The target was a GAF domain-containing protein from Roseobacter.

Target sequence: MAEIRISETAGGIAARLKRDIEASVVLITETLQDKHVVHACIGLELPQRLRHELPLGYPVCEHTVAMGFPLIVDDAFNHPLLTGNPAVTELGIGSYAGAPLFRIDGQAGGAICAMQPHIHRWSAAQIEIILEASRSAEKVLFQQFITMRCS

Starting nanobody (VHH), numbered sequentially along the chain: QVQLQESGGGLVQPGGSLRLSCAASGRTENFNGMGWFRQAPGKGREFVASIRWNTGFADYTDSVKGRFTISRDNAKNTMYLQMNNLKPEDTATYYCARIKPDSFGFTIEDFDHWGQGTQVTVSS

Computed backbone of the complex, before any changes:
């Protein structure tokens, strides 16, 4: 029996997450040695210079990747990790909830996150939905090569 | 409901200064920031400056950088625009607006509760 496969995209995963938790913005990034690649950004039109890639030190997601664990921030304006962070100070991100995306070797290579322009208390239900979306996103970002070889 | 009231417009000579005020009243919960726009006759409304309420970070259109300074007073829920070295091309009706509670303030559609405007005229 032929399996009907509907391939999700990073954009589709981000849009569904945004709807399911009513987030203002969802961002999916891949972290490279010298930059962060934007795979999806739903709910915010980034400036042209940031639309496809973010410099090192810019996105809050950089901390999520470095930690290798979910980063949940209810009040980004006063969070010690985010003092002076340009995404907070310039873009006005007021709350952040992100999960790392793991490569096949188990190292964090990207992040999926939800953001609000104001302080927001992230519920356990919202965090669970973000974690579920992270499992889908890491497959899309890091298992795409396997899919191409099998097709 | 939020209401915004501009004041401080007037007639000045080129090189002069004016200070605009925009007082916010009513429900000001989730106050992400505010901005100034201007409209010259026969033109659309254009962005001038904005300020993030929590951080005080200011952004400006290129033609006013170094001449205009936006600021806010959290206790009075009031935004200010100090306009220095005014030029004839700064002549316009100046409007203030609030960044919508669920928006980041990067497009004009992100602003609401527009004030009624205050006229600034710079004549030689």
């Amino acid at each position: 029996m032929a399996e009907i496969r509907i391939s999700e995209t990073a954009g589709g995963i981000a849009a569904r997450l945004k709807r399911d938790i009513e987030a203002s913005v969802v961002l999916i990034t891949e972290t490279l040695q010298d930059k962060h690649v934007v795979h999806a950004c739903i709910g915010l039109e980034l400036p042209q210079r940031l639309r496809h890639e973010l410099p090192l030190g810019y996105p809050v997601c950089e901390h999520t990747v470095a930690m290798g664990f979910p980063l949940i921030v209810d009040d980004a304006f006063n969070h010690p990790l985010l003092t002076g962070n340009p995404a907070v100070t310039e873009l006005g991100i007021g709350s952040y909830a992100g999960a790392p995306l793991f490569r096949i070797d188990g190292q964090a290579g990207g992040a999926i996150c939800a953001m609000q322009p104001h302080i927001h208390r992230w519920s356990a239900a919202q965090i669970e939905i973000i974690l579920e979306a992270s499992r889908s996103a890491e497959k899309v970002l890091f298992q795409q090569f396997i899919t191409m070889r099998c097709s | 409901q939020v209401q915004l009231q501009e004041s401080g417009g007037g007639l000045v000579q080129p090189g002069g200064s004016l200070r605009l005020s925009c007082a916010a009243s009513g429900r000001t919960e989730n106050f992400n920031g505010m901005g100034w726009f201007r409209q010259a006759p026969g033109k659309g409304r254009e962005f001038v400056a904005s300020i993030r309420w929590n951080t005080g970070f200011a952004d400006y259109t290129d033609s006013v950088k170094g001449r205009f300074t936006i600021s806010r007073d959290n206790a009075k829920n009031t935004m200010y625009l100090q306009m220095n070295n005014l030029k004839p091309e700064d002549t316009a009706t100046y409007y203030c607006a609030r960044i919508k509670p669920d928006s980041f303030g990067f497009t004009i559609e992100d602003f609401d509760h527009w004030g009624q405007g205050t006229q600034v005229t710079v004549s030689s």

All structures and binding outcomes here were computed predictions, and none was measured.

Trial 1 combined P101G, S103N and F104L in the binder's CDR3, and predicted affinity fell. In the starting design, Phe104 had rested against the target's Val25, Leu44, Gly92, Ile93 and Pro117, a largely nonpolar patch. Pro101 and Ser103 had only grazed target Pro117, with Pro101 also brushing His118. The variant could not be placed reliably on the target. A smaller side chain at 104 or a more flexible loop could have been responsible, and the starting sequence remained the working design.

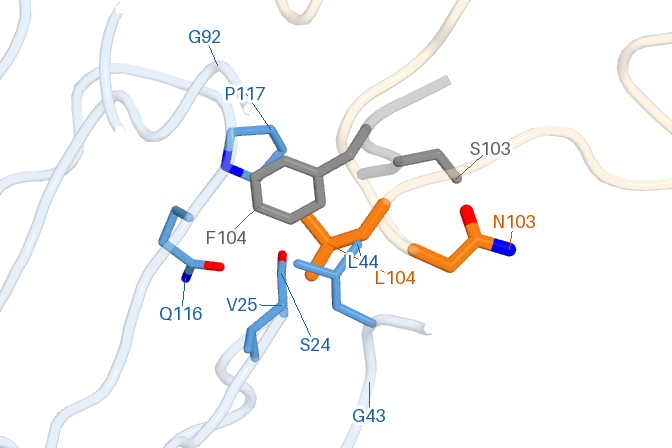
F104L and S103N are overlaid on the earlier pose near target Val25, Leu44 and Pro117, with old side chains gray, new ones orange and target residues blue. These views use one predicted model apiece and draw its polar contacts as dashes; some don't hold up in repeat predictions, and the text doesn't count them.

Trial 2 introduced F57L, F104Y and F106S, and the modelled interface deteriorated severely. Phe57 in CDR2 had lain against target Thr89 and Glu90, while Phe106 in CDR3 had covered target Leu44 and Leu91. No dependable binding arrangement emerged. Removing two aromatic rings and adding a hydroxyl to a third probably weakened the nonpolar packing, though no single mutation could be blamed.

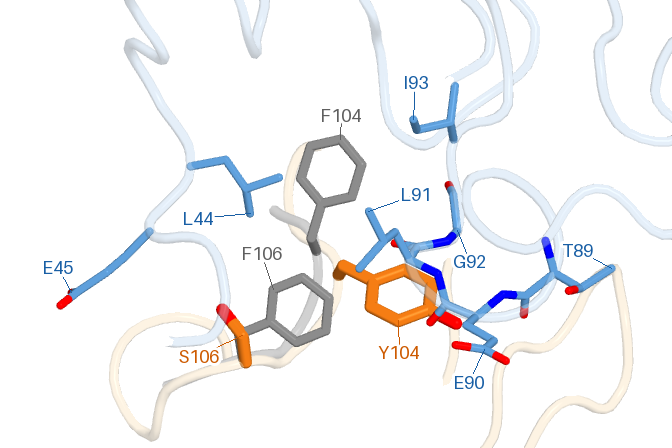
F104Y and F106S are superimposed on the earlier pose beside target Leu44, Leu91 and Ile93.

Trial 3 tested F104W alone, which was predicted to be damaging. Tryptophan kept an aromatic ring at 104, but the complex became uncertain. The space that phenylalanine had occupied among target Val25, Ile93 and Pro117 may have been poorly shaped for the larger indole.

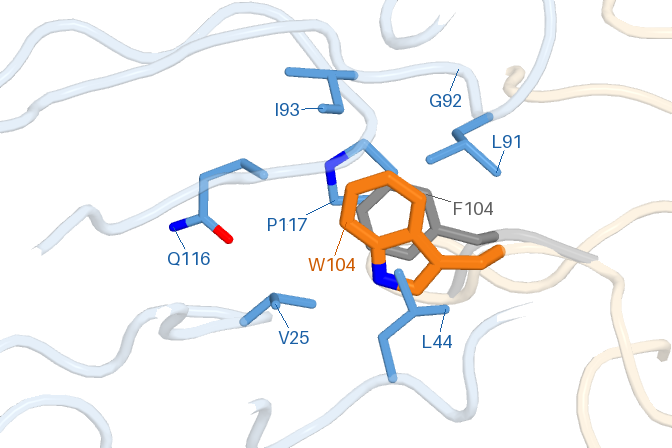
F104W is shown among target Val25, Leu44, Ile93 and Pro117.

In trial 4, P101M lowered predicted affinity. The binder's Pro101 had made only glancing contact with target Pro117 and His118, and the variant had no trustworthy placement, so contacts explained little. Because proline restricts the backbone, it may have helped hold CDR3 in a shape that presented Phe104.

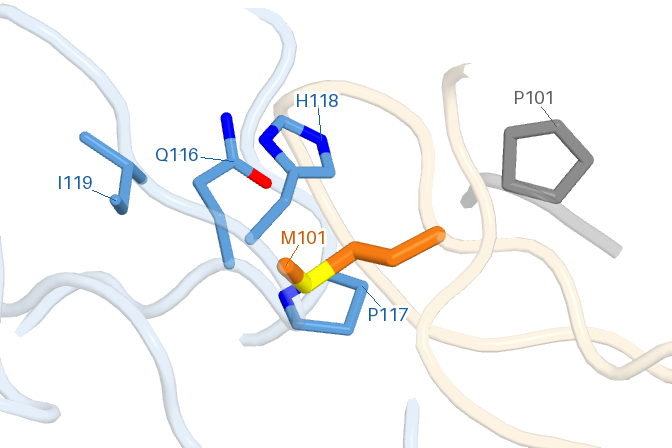
P101M is overlaid on the earlier pose next to target Pro117 and His118.

Trial 5 brought together T55S, F104Q and F106T, and predicted affinity dropped steeply. Thr55 in CDR2 had touched target Phe77 and Thr89, and serine removed its methyl group. Both CDR3 phenylalanines became polar residues, and no convincing complex formed. Such side chains are costly to bury without hydrogen-bond partners, so they probably suited the surface around target Leu44 poorly.

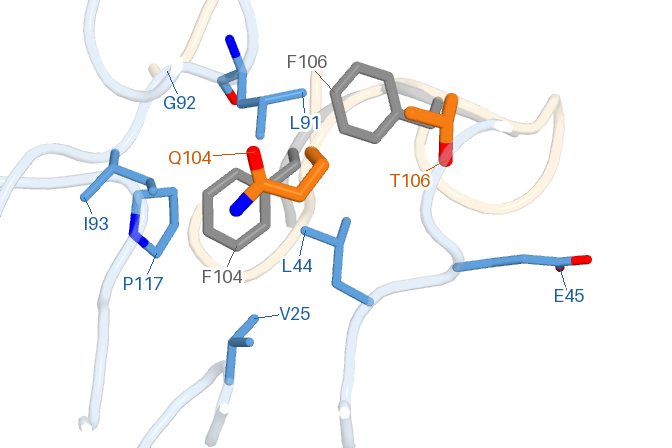
F104Q and F106T are placed on the earlier pose with target Val25, Leu44, Leu91 and Ile93.

Trial 6 made the single mutation F106I, which was predicted to be tolerated, with essentially no change. Where phenylalanine had pressed against target Leu44 and Leu91, isoleucine only skimmed Leu44 and Glu45. This suggested that position 106 did not strictly need a ring, at least when the replacement stayed hydrophobic. With nothing gained, the working design kept Phe106.

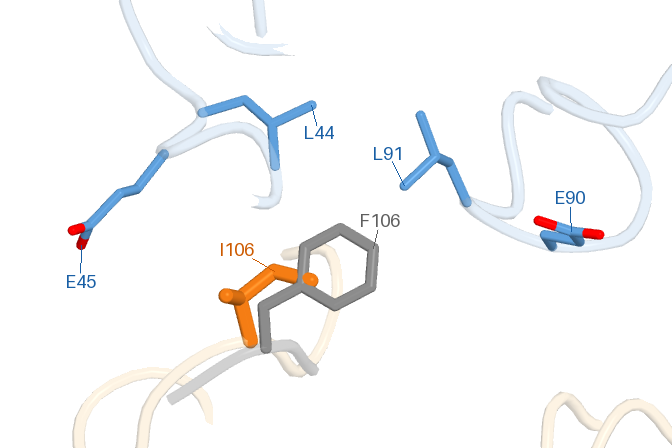
F106I is shown beside target Leu44, Glu45 and Leu91.

Trial 7, with R52Y, N54H and F106Y, was predicted to be highly damaging. Arg52 in CDR2 had hydrogen-bonded to the backbone of target Glu90 and lain along Leu91 and Gly92, while the binder's Asn54 had met target Phe77. The variant's position on the target was unresolved. Losing the arginine's hydrogen bond was one plausible cause, but this trial could not separate the three mutations.

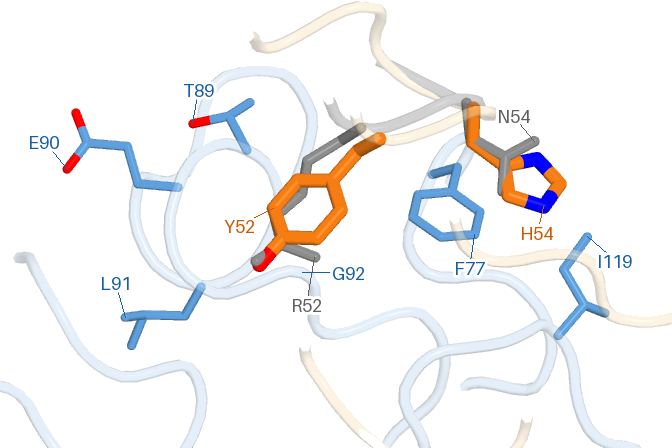
R52Y and N54H appear with target Phe77, Glu90, Leu91 and Gly92.

In trial 8, N54L, T55F and D102Y made the modelled interface deteriorate sharply. The binder's Asn54 and Thr55 had both contacted target Phe77, and Asp102 had lightly touched target Ser24 and Pro117. Larger hydrophobic groups can pack well against a phenylalanine, yet no reliable complex resulted. Crowding near target Phe77 or a disturbed CDR3 could each have accounted for this.

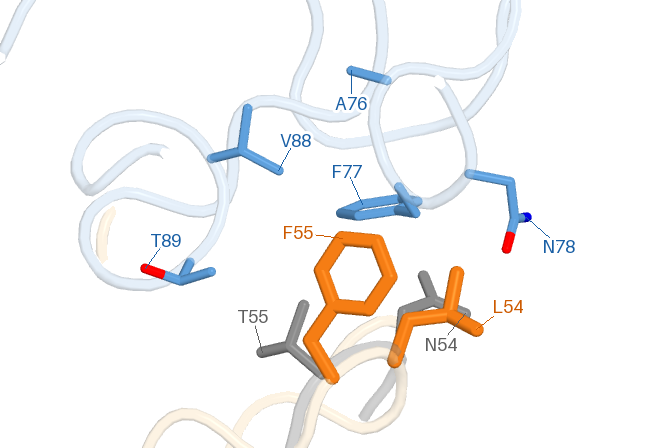
T55F and N54L are overlaid on the earlier pose around target Phe77, Val88 and Thr89.

Trial 9 isolated R52Y, and predicted affinity again fell a long way. The binder no longer had a well-defined position, so this mutation alone was enough to cause a loss like that of trial 7. A rigid ring probably could not follow arginine's flexible path to the backbone of target Glu90, near the end of a helix.

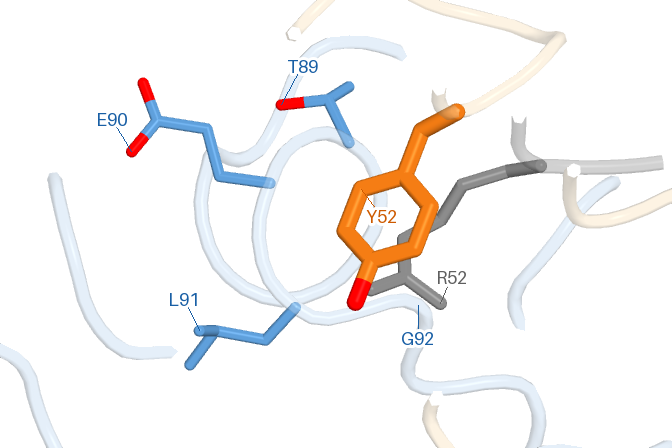
R52Y is shown against target Thr89, Glu90, Leu91 and Gly92.

Trial 10 combined N32I, N54K and F104A and was predicted to be severely damaging. Asn32 in CDR1 had sat against target Pro117, and Asn54 against target Phe77. The new contacts could not be read with confidence. Alanine at 104 would have left much of the nonpolar patch uncovered, although the other two mutations may also have contributed.

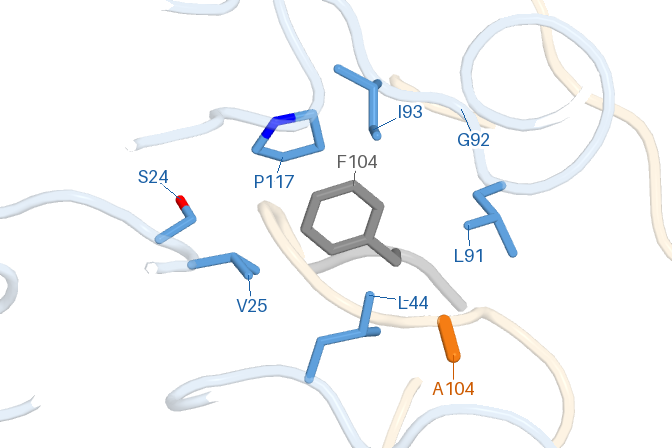
F104A is superimposed on the earlier pose among target Val25, Leu44, Ile93 and Pro117.

With R52W in trial 11, the modelled interface deteriorated greatly. As with tyrosine, no credible arrangement replaced the arginine's contacts with target Glu90, Leu91 and Gly92. Together, the two single mutations suggested that this stretch of the target had little room for a bulky aromatic group.

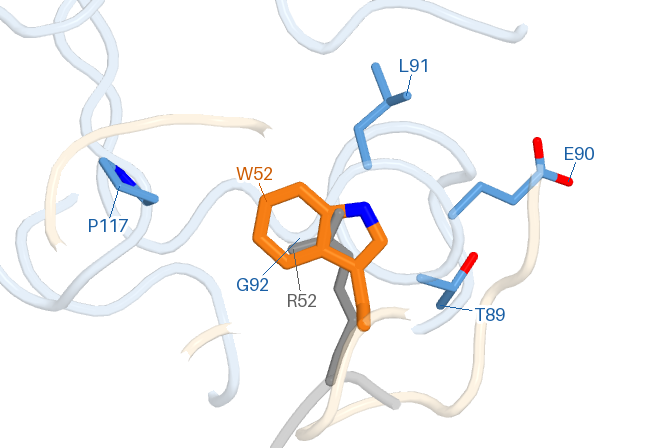
R52W appears beside target Glu90, Leu91 and Gly92.

Trial 12 introduced D110S in CDR3, and predicted affinity rose substantially. Neither aspartate nor serine at 110 made a lasting contact with the target, so the effect appeared indirect. Elsewhere, the binder's Asp59 gained a salt bridge with target Arg49, and Phe106 gained packing against target Leu46 and Pro47, while Phe57 lost its contact with target Thr89. Removing the negative charge may have let CDR3 settle differently or eased repulsion from target Glu45. This variant became the working design.

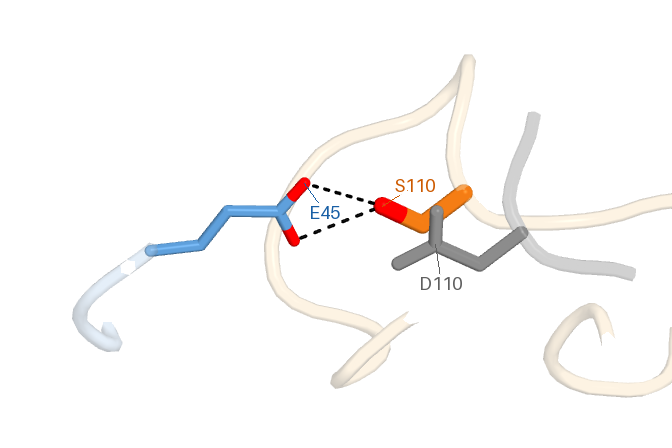
D110S is shown with target Glu45.

Trial 13 added F104L to that design and was predicted to be strongly damaging. Phe104 had been contacting target Val25, Gly92, Ile93, Gln116 and Pro117, whereas the leucine variant could not be positioned with any certainty. Hydrophobicity alone therefore seemed insufficient. Since tryptophan had also fared badly, the site probably depended on the size and flat shape of a phenyl ring.

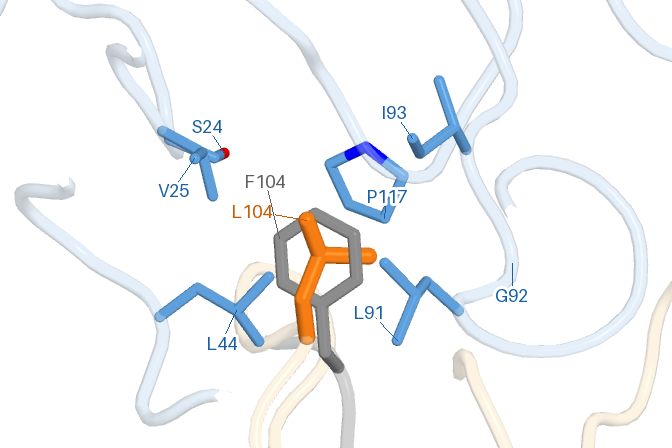
F104L is overlaid on the earlier pose near target Val25, Gly92, Ile93 and Pro117.

Trial 14 tested N54H, which was predicted to be advantageous. Both asparagine and histidine lay against target Phe77, so the partner was unchanged, but the imidazole ring may have offered it a better packing surface. The same mutation had been part of trial 7, where R52Y could have masked any benefit. The working design now carried N54H and D110S.

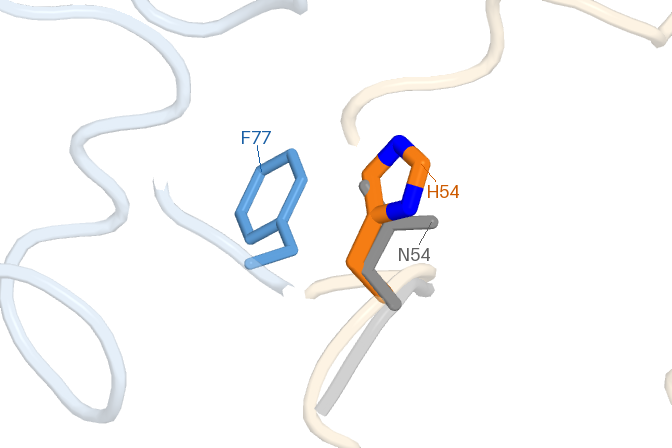
N54H is shown next to target Phe77.

In trial 15, N32R sent predicted affinity sharply down. The compact Asn32 had fitted against target Pro117, and with arginine the binding arrangement became unclear. A long, charged side chain was probably hard to accommodate there, and the working design kept asparagine.

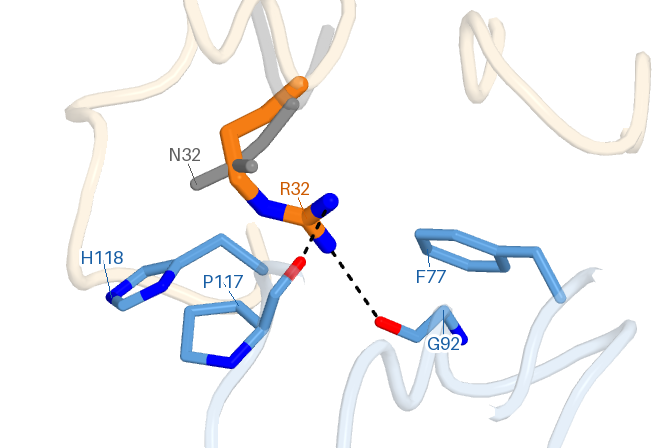
N32R appears with target Phe77, Gly92, Pro117 and His118.

Trial 16 combined E29D, R52N and I108E, and the modelled interface improved. Arg52 had been hydrogen-bonding to the backbone of target Glu90 and Leu91, whereas Asn52 merely brushed Gly92. The binder's Phe106 also lost its contact with target Pro47. Positions 29 in CDR1 and 108 in CDR3 had no persistent target contact before or after, so the contacts did not explain the gain, and no one mutation could be credited. Arginine nevertheless proved replaceable in this setting, which pointed to bulk, more than a lost hydrogen bond, as the likely trouble with tyrosine and tryptophan. All three mutations were carried forward.

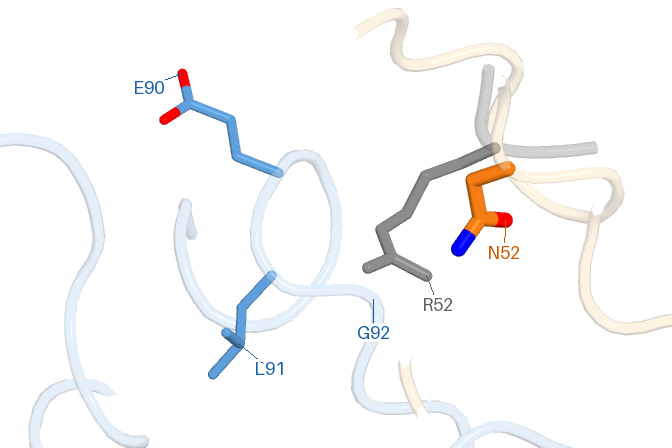
R52N is shown beside target Glu90, Leu91 and Gly92.

The best design overall came from trial 16 and carried E29D, R52N, N54H, I108E and D110S. Its predicted binding was far better than that of the starting nanobody, and its interface was modelled with confidence.

Final sequence: QVQLQESGGGLVQPGGSLRLSCAASGRTDNFNGMGWFRQAPGKGREFVASINWHTGFADYTDSVKGRFTISRDNAKNTMYLQMNNLKPEDTATYYCARIKPDSFGFTEESFDHWGQGTQVTVSS

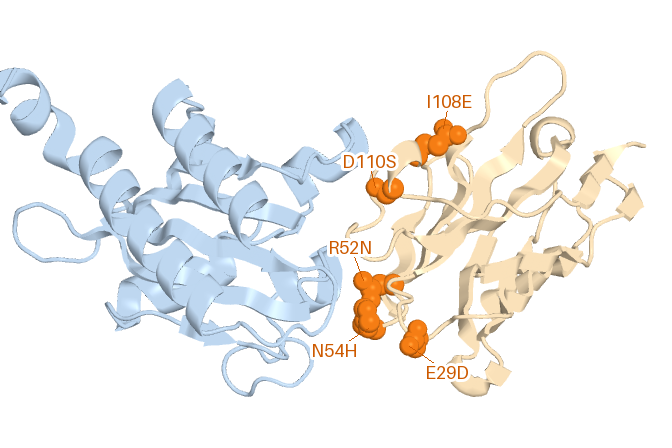
The whole final complex is shown with the target pale blue, the binder pale orange and side chains that differ from the start as orange spheres.

The predictions favored a binder that covered the target's nonpolar surface with two CDR3 side chains. Phe104 sat among target Val25, Leu44, Gly92, Ile93, Gln116 and Pro117, and every variant that replaced it fared worse. Phe106 ended against target Leu46, Leu50, Leu54 and Leu91, although isoleucine had been tolerated there in the starting design. Nearby, the binder's small, neutral Asn32 met target Pro117, and Asp102 made a backbone hydrogen bond to target Ser24.

In CDR2, the favored design placed modestly sized polar residues around target Phe77. His54 and Thr55 both touched that residue and hydrogen-bonded to the backbone of target Pro117 and Thr89, respectively, while Phe57 rested on target Glu90. The acidic Asp59 paired with target Arg49, which also contacted the binder's framework Phe47.

The predictions disfavored large aromatics at binder position 52, arginine at 32, methionine in place of Pro101, and either shrinking or enlarging Phe104. Polar residues at 106 and bulky hydrophobic ones at 54 and 55 appeared only in damaging combinations, so the case against them was weaker. The preferred pattern was phenylalanine at 104, a hydrophobic residue at 106, histidine at 54 and, just outside the contact surface, serine in place of aspartate at 110.